Client: The target is the putative ribosomal protein YlxQ from Erysipelotrichales, possibly just one domain of it: MSNFLNTLGLASRARKIVTGETLINKIRSNEVHFVIIATDASDNTKKKLTDKCTSYNVDYIITSNIDELSKAVGKNNRVALGIQDAGFAKNLKEKIGG

The starting binder is an antibody Fv, with heavy and light chains each numbered sequentially: VH: QVQLQESGPGLVKPSQTLSLTCTVSGYNPSISYIWNWIRQHPGKGLEWIGYITTDGKTNYNPSLKSRVTISRDTSKNQFSLKLSSVTAADTAVYYCARMSRDSAYWGQGTLVTVSS VL: DVVMTQSPLSLPVTLGQPASISCRSSQSLLLSNGKSYLEWFQQRPGQSPRLLIYGTSNRASGVPDRFSGSGSGTDFTLKISRVEAEDVGVYYCYQFQENLGTFGQGTKLEIK

In silico complex, binder last:
Amino acid sequence: MSNFLNTLGLASRARKIVTGETLINKIRSNEVHFVIIATDASDNTKKKLTDKCTSYNVDYIITSNIDELSKAVGKNNRVALGIQDAGFAKNLKEKIGG
Amino acid sequence: QVQLQESGPGLVKPSQTLSLTCTVSGYNPSISYIWNWIRQHPGKGLEWIGYITTDGKTNYNPSLKSRVTISRDTSKNQFSLKLSSVTAADTAVYYCARMSRDSAYWGQGTLVTVSS
Amino acid sequence: DVVMTQSPLSLPVTLGQPASISCRSSQSLLLSNGKSYLEWFQQRPGQSPRLLIYGTSNRASGVPDRFSGSGSGTDFTLKISRVEAEDVGVYYCYQFQENLGTFGQGTKLEIK
């Protein structure tokens, strides 16, 4: 988990993270390689994001929580993060659980 | 690395249900991937059948109507295809594949012949 | 539903020469950012398909730079700058949007 969160921080500093209101649109335009959704996001948010990811062939995970994800990217109240770089997406997928 | 392997009967009689299993290894089951079934008729091209996600979402090729069911058994790292009411037109090599935005991994394929 | 139409269906090429394969979609694949999303797969004789190009123009991992993809909207092209013997096989364009996937008919590339 700490390696995963550290890699999120690196991706944020490299400006390869999309979040907030634009995330759905970036998924729809195939600009997102991987989506991370907080476990404590609402059921409606989870369904909306997971359905959109599936519709556009984007892998996703529901993990961590809003506080941890927000801290990792230096922001507040981030229920979900989109990874805009294939390399970071691959690295994050490899570090989940570790 | 991820590996996919199709298994099931190679011969199915007309009007019966074709049933195949894809056994998957080398993936993180916490990530929701899209698991596909695709077939290839003899001497012809690829036809997409449908998908199931790791967490159970499905969708199917409209031309196969309601004859298709794709299901999963996460405890066995498997997902399955059932195609009902088969005819000779369903004879094909069947592939399972994990397909993502920037990568794809395919099984080796298995031939299913529909014949009396 | 989206129909993907490839041309030519058979493409004999002299070794070392360029090759070009067209794919046309029945509906625009244009996205809100002005780009289009299309994939190309290669199936060598006796093998499973493998991904060559994603997102219209990005080479998948391990794909040589002699392969390139281009296009937008309804018209897409796969190019091989210098055909090698290992490039023999069938090439498919593929789209997946709104939960539905569709392959083109395939283009069989052969060495003359």
């Amino acid at each position: 988990m700490s390696n995963f969160l550290n890699t999120l921080g690196l991706a944020s500093r490299a400006r390869k993270i999309v979040t907030g209101e634009t995330l759905i649109n970036k998924i729809r335009s195939n600009e997102v390689h991987f989506v991370i959704i907080a476990t404590d996001a609402s059921d409606n948010t989870k369904k909306k994001l997971t359905d959109k990811c599936t519709s556009y062939n984007v892998d996703y995970i529901i993990t961590s929580n809003i506080d941890e994800l927000s801290k990792a990217v230096g922001k507040n109240n981030r229920v979900a993060l989109g990874i805009q770089d294939a390399g970071f997406a691959k690295n994050l997928k490899e570090k989940i659980g570790g | 690395q991820v590996q996919l392997q199709e298994s099931g009967p190679g011969l199915v009689k007309p009007s019966q249900t074709l049933s195949l299993t894809c056994t998957v290894s080398g993936y993180n089951p916490s990530i929701s991937y899209i698991w596909n079934w695709i077939r290839q008729h003899p001497g012809k091209g690829l036809e997409w059948i449908g998908y199931i996600t790791t967490d159970g979402k499905t969708n199917y090729n409209p031309s196969l109507k309601s004859r298709v069911t794709i299901s999963r058994d996460t405890s066995k790292n498997q997902f399955s295809l059932k195609l009902s009411s088969v005819t000779a037109a369903d004879t094909a090599v069947y592939y399972c594949a994990r397909m993502s935005r920037d990568s794809a991994y395919w099984g080796q394929g298995t031939l299913v012949t529909v014949s009396s | 539903d989206v129909v993907m139409t490839q041309s030519p269906l058979s493409l004999p090429v002299t070794l070392g020469q360029p090759a070009s394969i067209s794919c046309r979609s029945s509906q625009s694949l244009l996205l809100s950012n002005g780009k289009s999303y299309l994939e190309w797969f290669q199936q060598r004789p006796g093998q499973s398909p493998r991904l060559l190009i994603y997102g219209t123009s990005n080479r998948a991992s391990g794909v040589p730079d002699r392969f390139s993809g281009s296009g937008s909207g309804t018209d897409f092209t796969l190019k091989i700058s210098r055909v090698e013997a290992e490039d023999v096989g069938v090439y498919y364009c593929y789209q997946f949007q709104e939960n539905l996937g569709t392959f083109g008919q395939g283009t069989k590339l052969e060495i003359k």

Where does it sit?

Consultant: It covers the target's helix from Thr50 to Tyr56, the following loop and the strand at Tyr60, plus the neighbouring stretch from Ser29 to Phe34. All structures and binding changes here are computed predictions, not observations.

Client: Light Ser32, in CDR-L1, only grazes target Ser29. What is the net effect of light S32L on binding?

Consultant: No net effect is predicted. Leucine reaches target Asn25 and Arg28, but those polar partners probably offer it little reward. The starting design remains the running best.

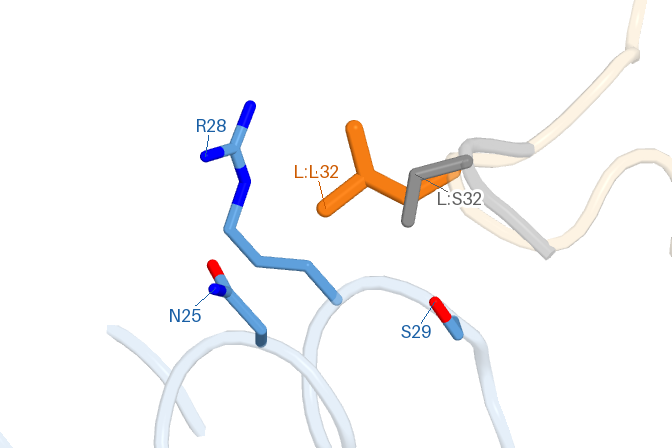
Light S32L beside target Asn25, Arg28 and Ser29, with the old side chain gray, the new one orange and target residues blue. In every panel, a dashed line is a polar contact in that particular model; the description keeps to bonds found in a majority of the models.

Client: Heavy Lys57, in CDR-H2, hydrogen-bonds to target Thr50, lies against Thr54 and forms a salt bridge with Asp51. Is the interaction likely to be reinforced by heavy K57R?

Consultant: No, it is likely left as is. Arginine keeps the salt bridge and hydrogen-bonds to both threonines, apparently doing much the same job. Lysine stays.

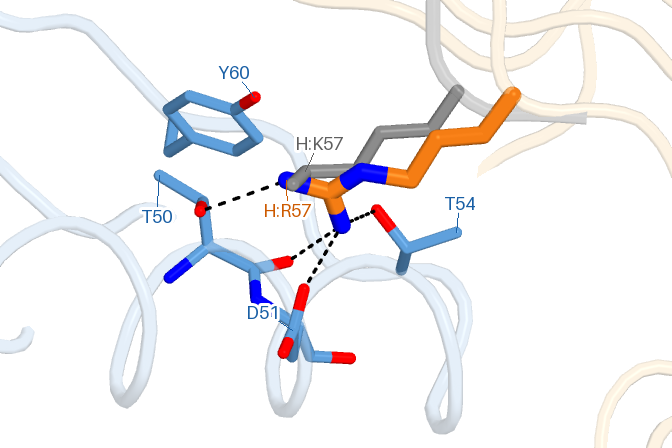
Heavy K57R with target Thr50, Asp51, Thr54 and Tyr60.

Client: Light Glu98, in CDR-L3, makes a backbone-to-backbone hydrogen bond with target Ser55. Is light E98D harmful or helpful?

Consultant: Neither; the prediction is roughly neutral. Aspartate keeps that bond, which presumably doesn't depend on side-chain length. The change isn't kept.

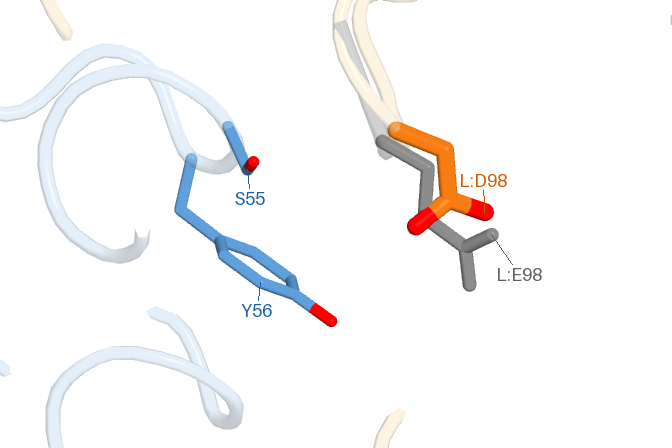
Light E98D near target Ser55 and Tyr56.

Client: Heavy Ser32, in CDR-H1, rests against target Tyr60, with a backbone-to-backbone hydrogen bond and another hydrogen bond besides. Does heavy S32V cost us anything?

Consultant: No, it gains predicted binding and becomes the running best. Valine keeps the backbone bond and the packing, though the other bond goes, as do contacts from heavy Ser30 and Ile31 to target Ile61. A small, branched, nonpolar side chain may fit the aromatic ring better and favor the extended backbone that pairs with a strand.

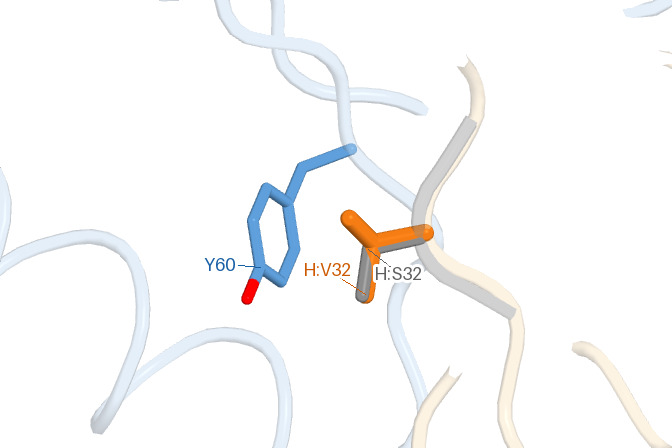
Heavy S32V against target Tyr60.

Client: With valine in place, heavy Lys57 touches target Thr50, Asp51 and Thr54 and retains its salt bridge. Does heavy K57R do anything to binding now?

Consultant: Not really, it's predicted to be neutral. Arginine holds the salt bridge and hydrogen-bonds to target Thr54, Tyr60 and the Thr50 backbone. Such bonds may merely replace bonds to water, so lysine stays.

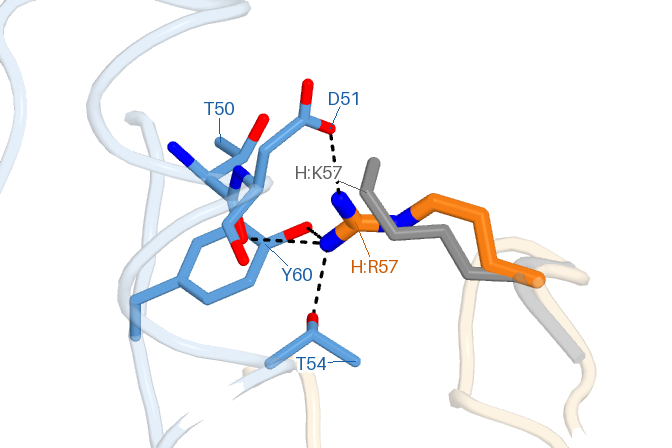
Heavy K57R among target Thr50, Asp51, Thr54 and Tyr60.

Client: Heavy Asn28, in CDR-H1, hydrogen-bonds to the backbone of target Ile96. Would heavy N28Q tighten or loosen the grip?

Consultant: Neither, likely. The longer amide bonds to the backbone of target Gly97 instead, seemingly an even trade. The running best stands.

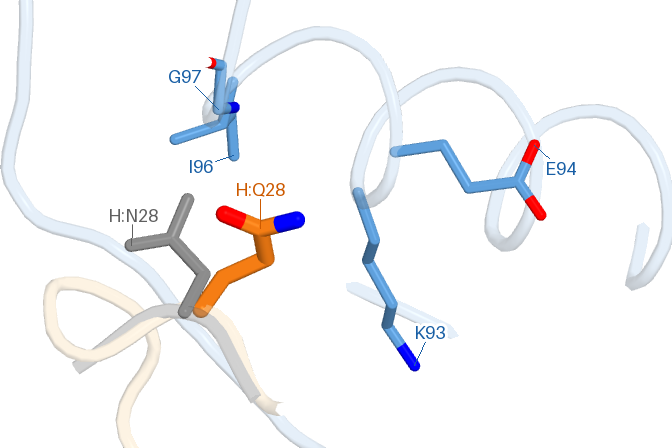
Heavy N28Q near target Lys93, Glu94, Ile96 and Gly97.

Client: Light Phe96, in CDR-L3, lies against target Tyr56 and Asn57. What is the net effect of light F96Y?

Consultant: None is predicted. Tyrosine touches the same residues and its hydroxyl gains no bond to the target, while light Glu98 and Asn99 lose their backbone bonds to target Ser55. Phenylalanine stays.

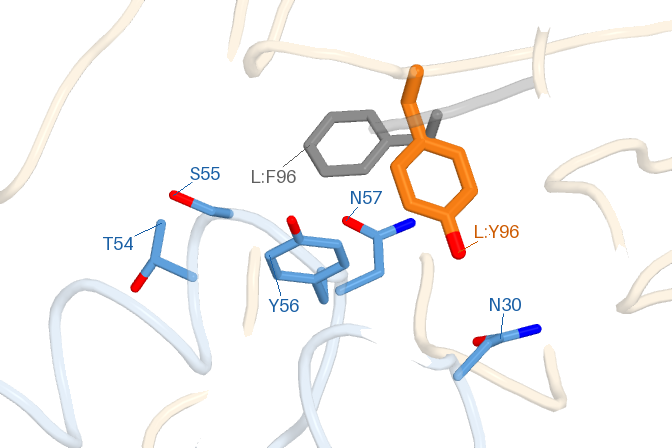
Light F96Y with target Asn30, Thr54, Ser55, Tyr56 and Asn57.

Client: In the running best, light Glu98 hydrogen-bonds to target Tyr56 as well as the Ser55 backbone. Is light E98I likely to reinforce the interaction?

Consultant: No, it is likely unchanged. Isoleucine gives up the Tyr56 bond but keeps the backbone one. With aspartate also tolerated, the main chain seems to matter more than the side chain. Glutamate is retained.

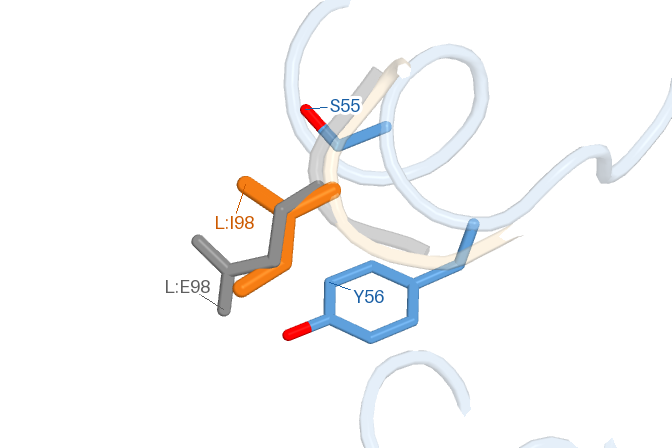
Light E98I beside target Ser55 and Tyr56.

Client: Heavy Arg101, in CDR-H3, touches target His33, hydrogen-bonds to Asn30 and the Tyr56 backbone, and pairs backbones with Asn57. Is heavy R101N harmful or helpful?

Consultant: Helpful, by prediction, and it joins heavy S32V in the running best. Asparagine keeps the bonds to target Asn30 and Asn57, packs against Asn57, and adds bonds to His33 and the Val32 backbone. A short amide that both donates and accepts hydrogen bonds plausibly suits this polar patch better than a long, flexible cation. Nearby, light Tyr54 gains contact with target Ala86, while heavy Ser100 and Asp102 lose their bonds to target Asp59 and His33, respectively.

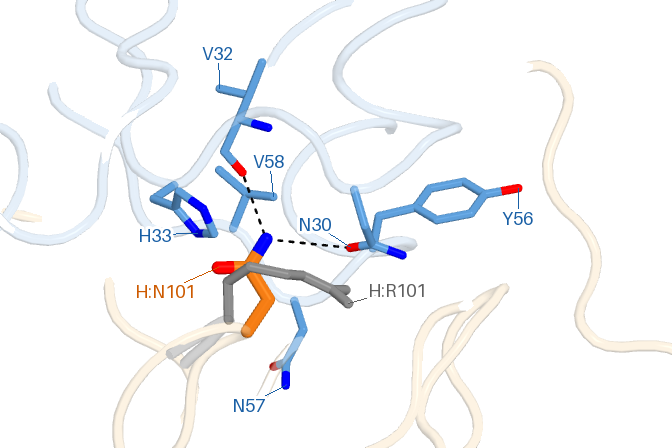
Heavy R101N among target Asn30, Val32, His33, Tyr56, Asn57 and Val58.

Client: Heavy Val32 packs against target Tyr60 and pairs with its backbone. Does heavy V32Y cost us anything?

Consultant: Yes, predicted binding is lost, so valine stays. Tyrosine makes the same contacts with Tyr60, so those don't explain it. Its bulk may shift the fit, since heavy Lys57 loses touch with target Thr54, and light Asn33 no longer packs against target Glu31.

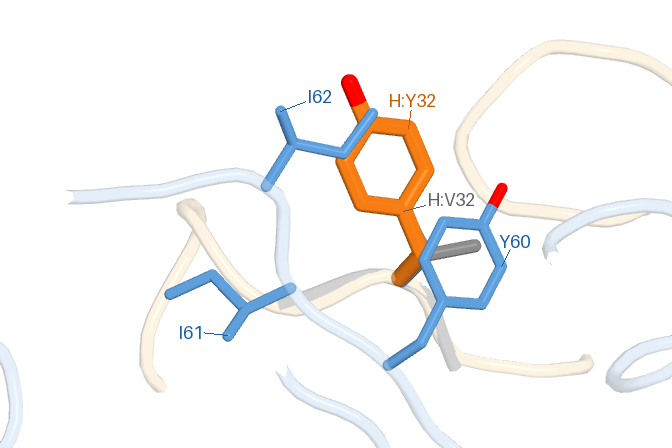
Heavy V32Y beside target Tyr60, Ile61 and Ile62.

Client: Heavy Ser100, in CDR-H3, hydrogen-bonds through its backbone to target Asn57. Does heavy S100T do anything to binding?

Consultant: Yes, it is predicted to weaken it greatly, and is dropped. Threonine loses that bond and only brushes target Asn57 and Asp59, while heavy Asn101 stops packing against Asn57. Heavy Arg98 gains a salt bridge with target Asp59 but also approaches the like charge of Lys93. The extra methyl probably disturbs a closely fitted loop.

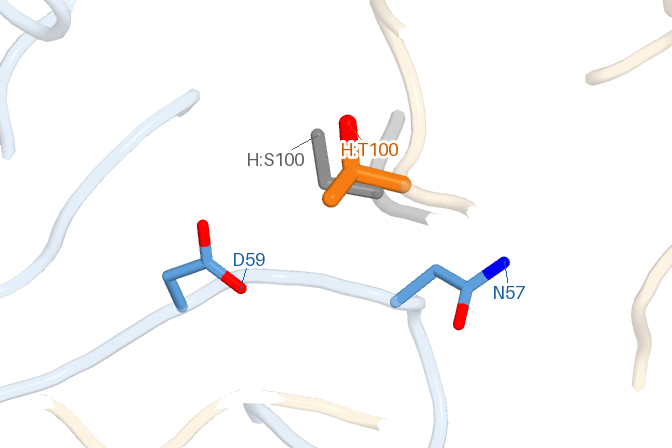
Heavy S100T with target Asn57 and Asp59.

Client: Heavy Lys57 bonds to target Thr50, touches Thr54 and pairs with the charge of Asp51. Would heavy K57N tighten or loosen the grip?

Consultant: Neither, likely, although asparagine makes no lasting contact with the target. Together with the arginine results, this suggests the salt bridge contributes little overall. The running best keeps lysine.

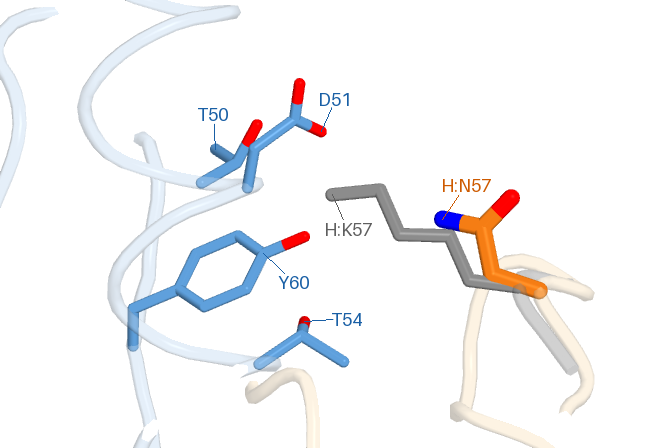
Heavy K57N near target Thr50, Asp51, Thr54 and Tyr60.

Client: Light Asn99, in CDR-L3, sits against target Ser55, bonding through both backbone and side chain. What is the net effect of light N99K?

Consultant: No net change is expected. Lysine keeps the backbone bond, touches target Thr54 and forms a salt bridge with Asp51. Losing the side-chain bond to Ser55, and heavy Lys57's contact with Thr54, may offset those gains. It isn't carried forward.

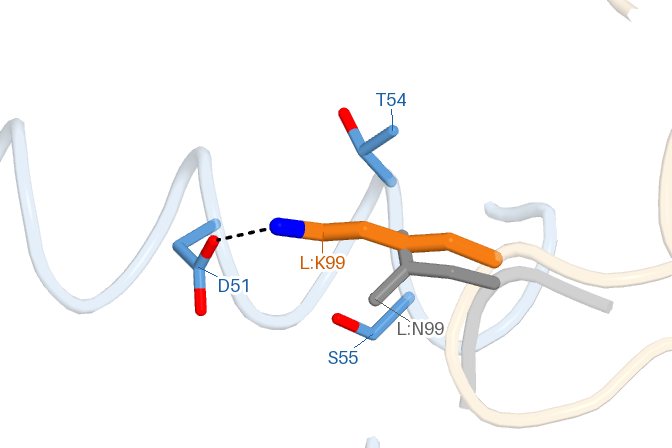
Light N99K with target Asp51, Thr54 and Ser55.

Client: Heavy Asp55, in CDR-H2, hydrogen-bonds to target Tyr60. Is the interaction likely to be reinforced by heavy D55F?

Consultant: No, it likely stays level. Phenylalanine loses the bond and only skims Tyr60, so the bond appears dispensable and the ring finds little to pack against. Aspartate remains.

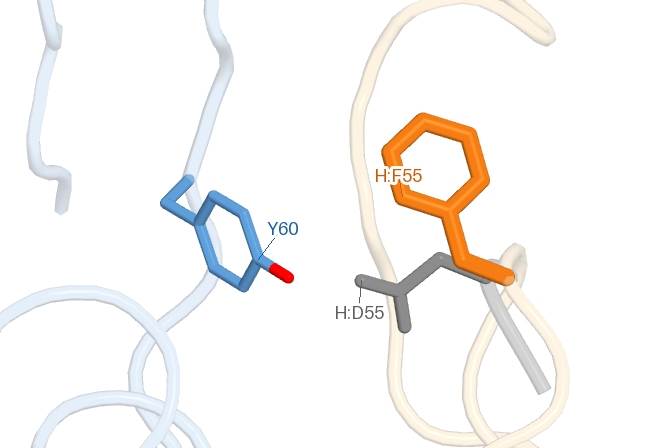
Heavy D55F beside target Tyr60.

Client: Heavy Ser30, in CDR-H1, makes only glancing contact with target Tyr60 and Ile61. Is heavy S30E harmful or helpful?

Consultant: Roughly neutral, as modelled. Glutamate grazes those residues and target Ile96, apparently without a partner for its charge. Serine stays.

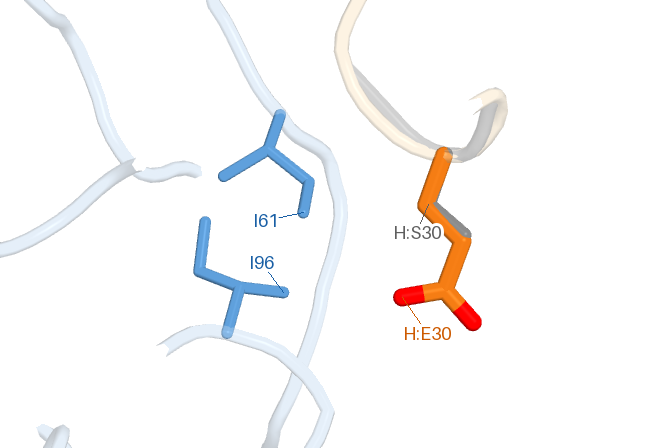
Heavy S30E near target Ile61 and Ile96.

Client: Light Phe96 still lies against target Tyr56 and Asn57. Does light F96L cost us anything?

Consultant: No cost is predicted; binding holds. Leucine touches only Asn57, and the backbone bonds from heavy Ser100 to target Asn57 and light Glu98 to target Ser55 disappear. The contacts don't explain why this is tolerated, but a ring seems optional. The running best is unchanged.

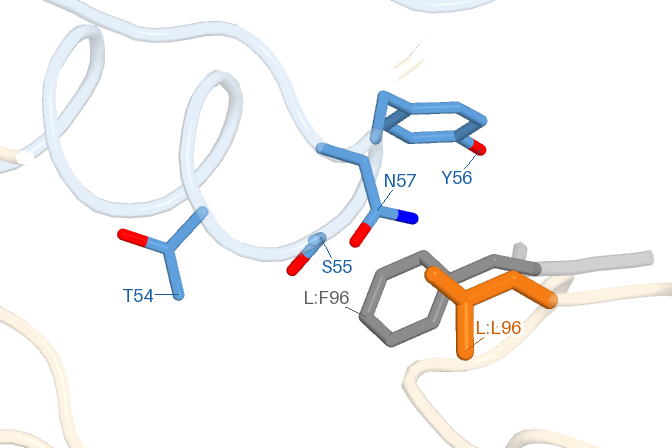
Light F96L with target Thr54, Ser55, Tyr56 and Asn57.

Client: Light Tyr54, a framework residue, rests on target His33 and Ala86. Does light Y54F do anything to binding?

Consultant: Not really, the prediction is neutral. Phenylalanine keeps both contacts, suggesting the hydroxyl adds little. Tyrosine stays.

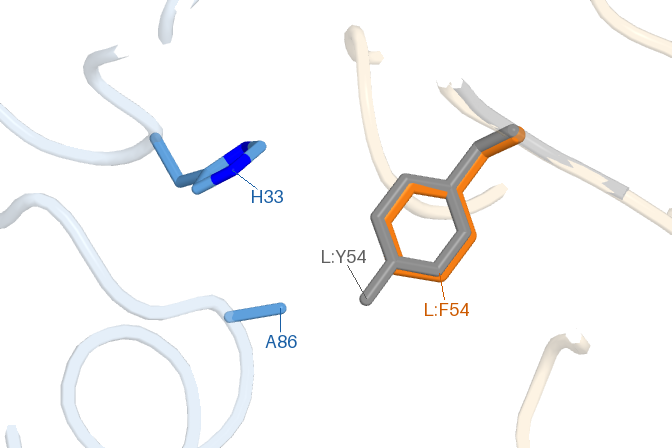
Light Y54F against target His33 and Ala86.

Client: Which design comes out best?

Consultant: The one carrying heavy S32V/R101N, predicted to bind far better than the start, with a confidently modelled interface: VH: QVQLQESGPGLVKPSQTLSLTCTVSGYNPSIVYIWNWIRQHPGKGLEWIGYITTDGKTNYNPSLKSRVTISRDTSKNQFSLKLSSVTAADTAVYYCARMSNDSAYWGQGTLVTVSS VL: DVVMTQSPLSLPVTLGQPASISCRSSQSLLLSNGKSYLEWFQQRPGQSPRLLIYGTSNRASGVPDRFSGSGSGTDFTLKISRVEAEDVGVYYCYQFQENLGTFGQGTKLEIK

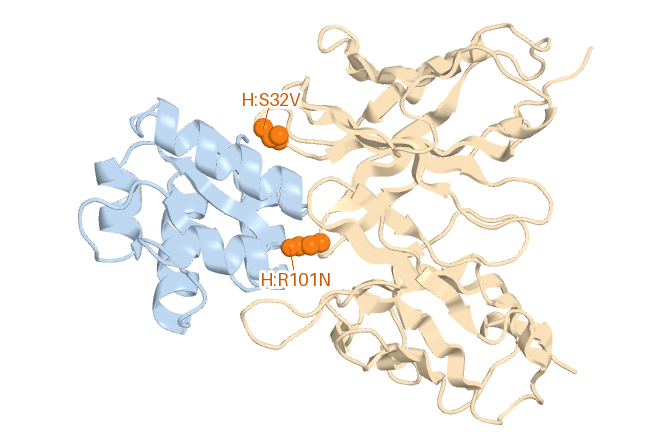
The whole final complex, with the target pale blue, the binder pale orange and the side chains changed by heavy S32V/R101N as orange spheres.

Client: What does this target want from a binder?

Consultant: The predictions favor compact side chains at three heavy positions whose backbones bond to the target. At heavy 32, that means a small nonpolar valine against target Tyr60. At heavy 100, it means serine beside target Asn57. At heavy 101, it means a short amide linking target Asn30, Val32 and His33. Heavy Ile31 also supplies nonpolar packing against target Phe34 and Ile61, though no change tests it.

Elsewhere the predictions are permissive. Light 98 and 99 keep their backbone bonds to target Ser55 with quite different side chains, light 96 accepts a ring or leucine, and extra polar contacts around target Asp51 bring no clear gain. What they advise avoiding is a bulky tyrosine at heavy 32 and, above all, threonine's added branch at heavy 100.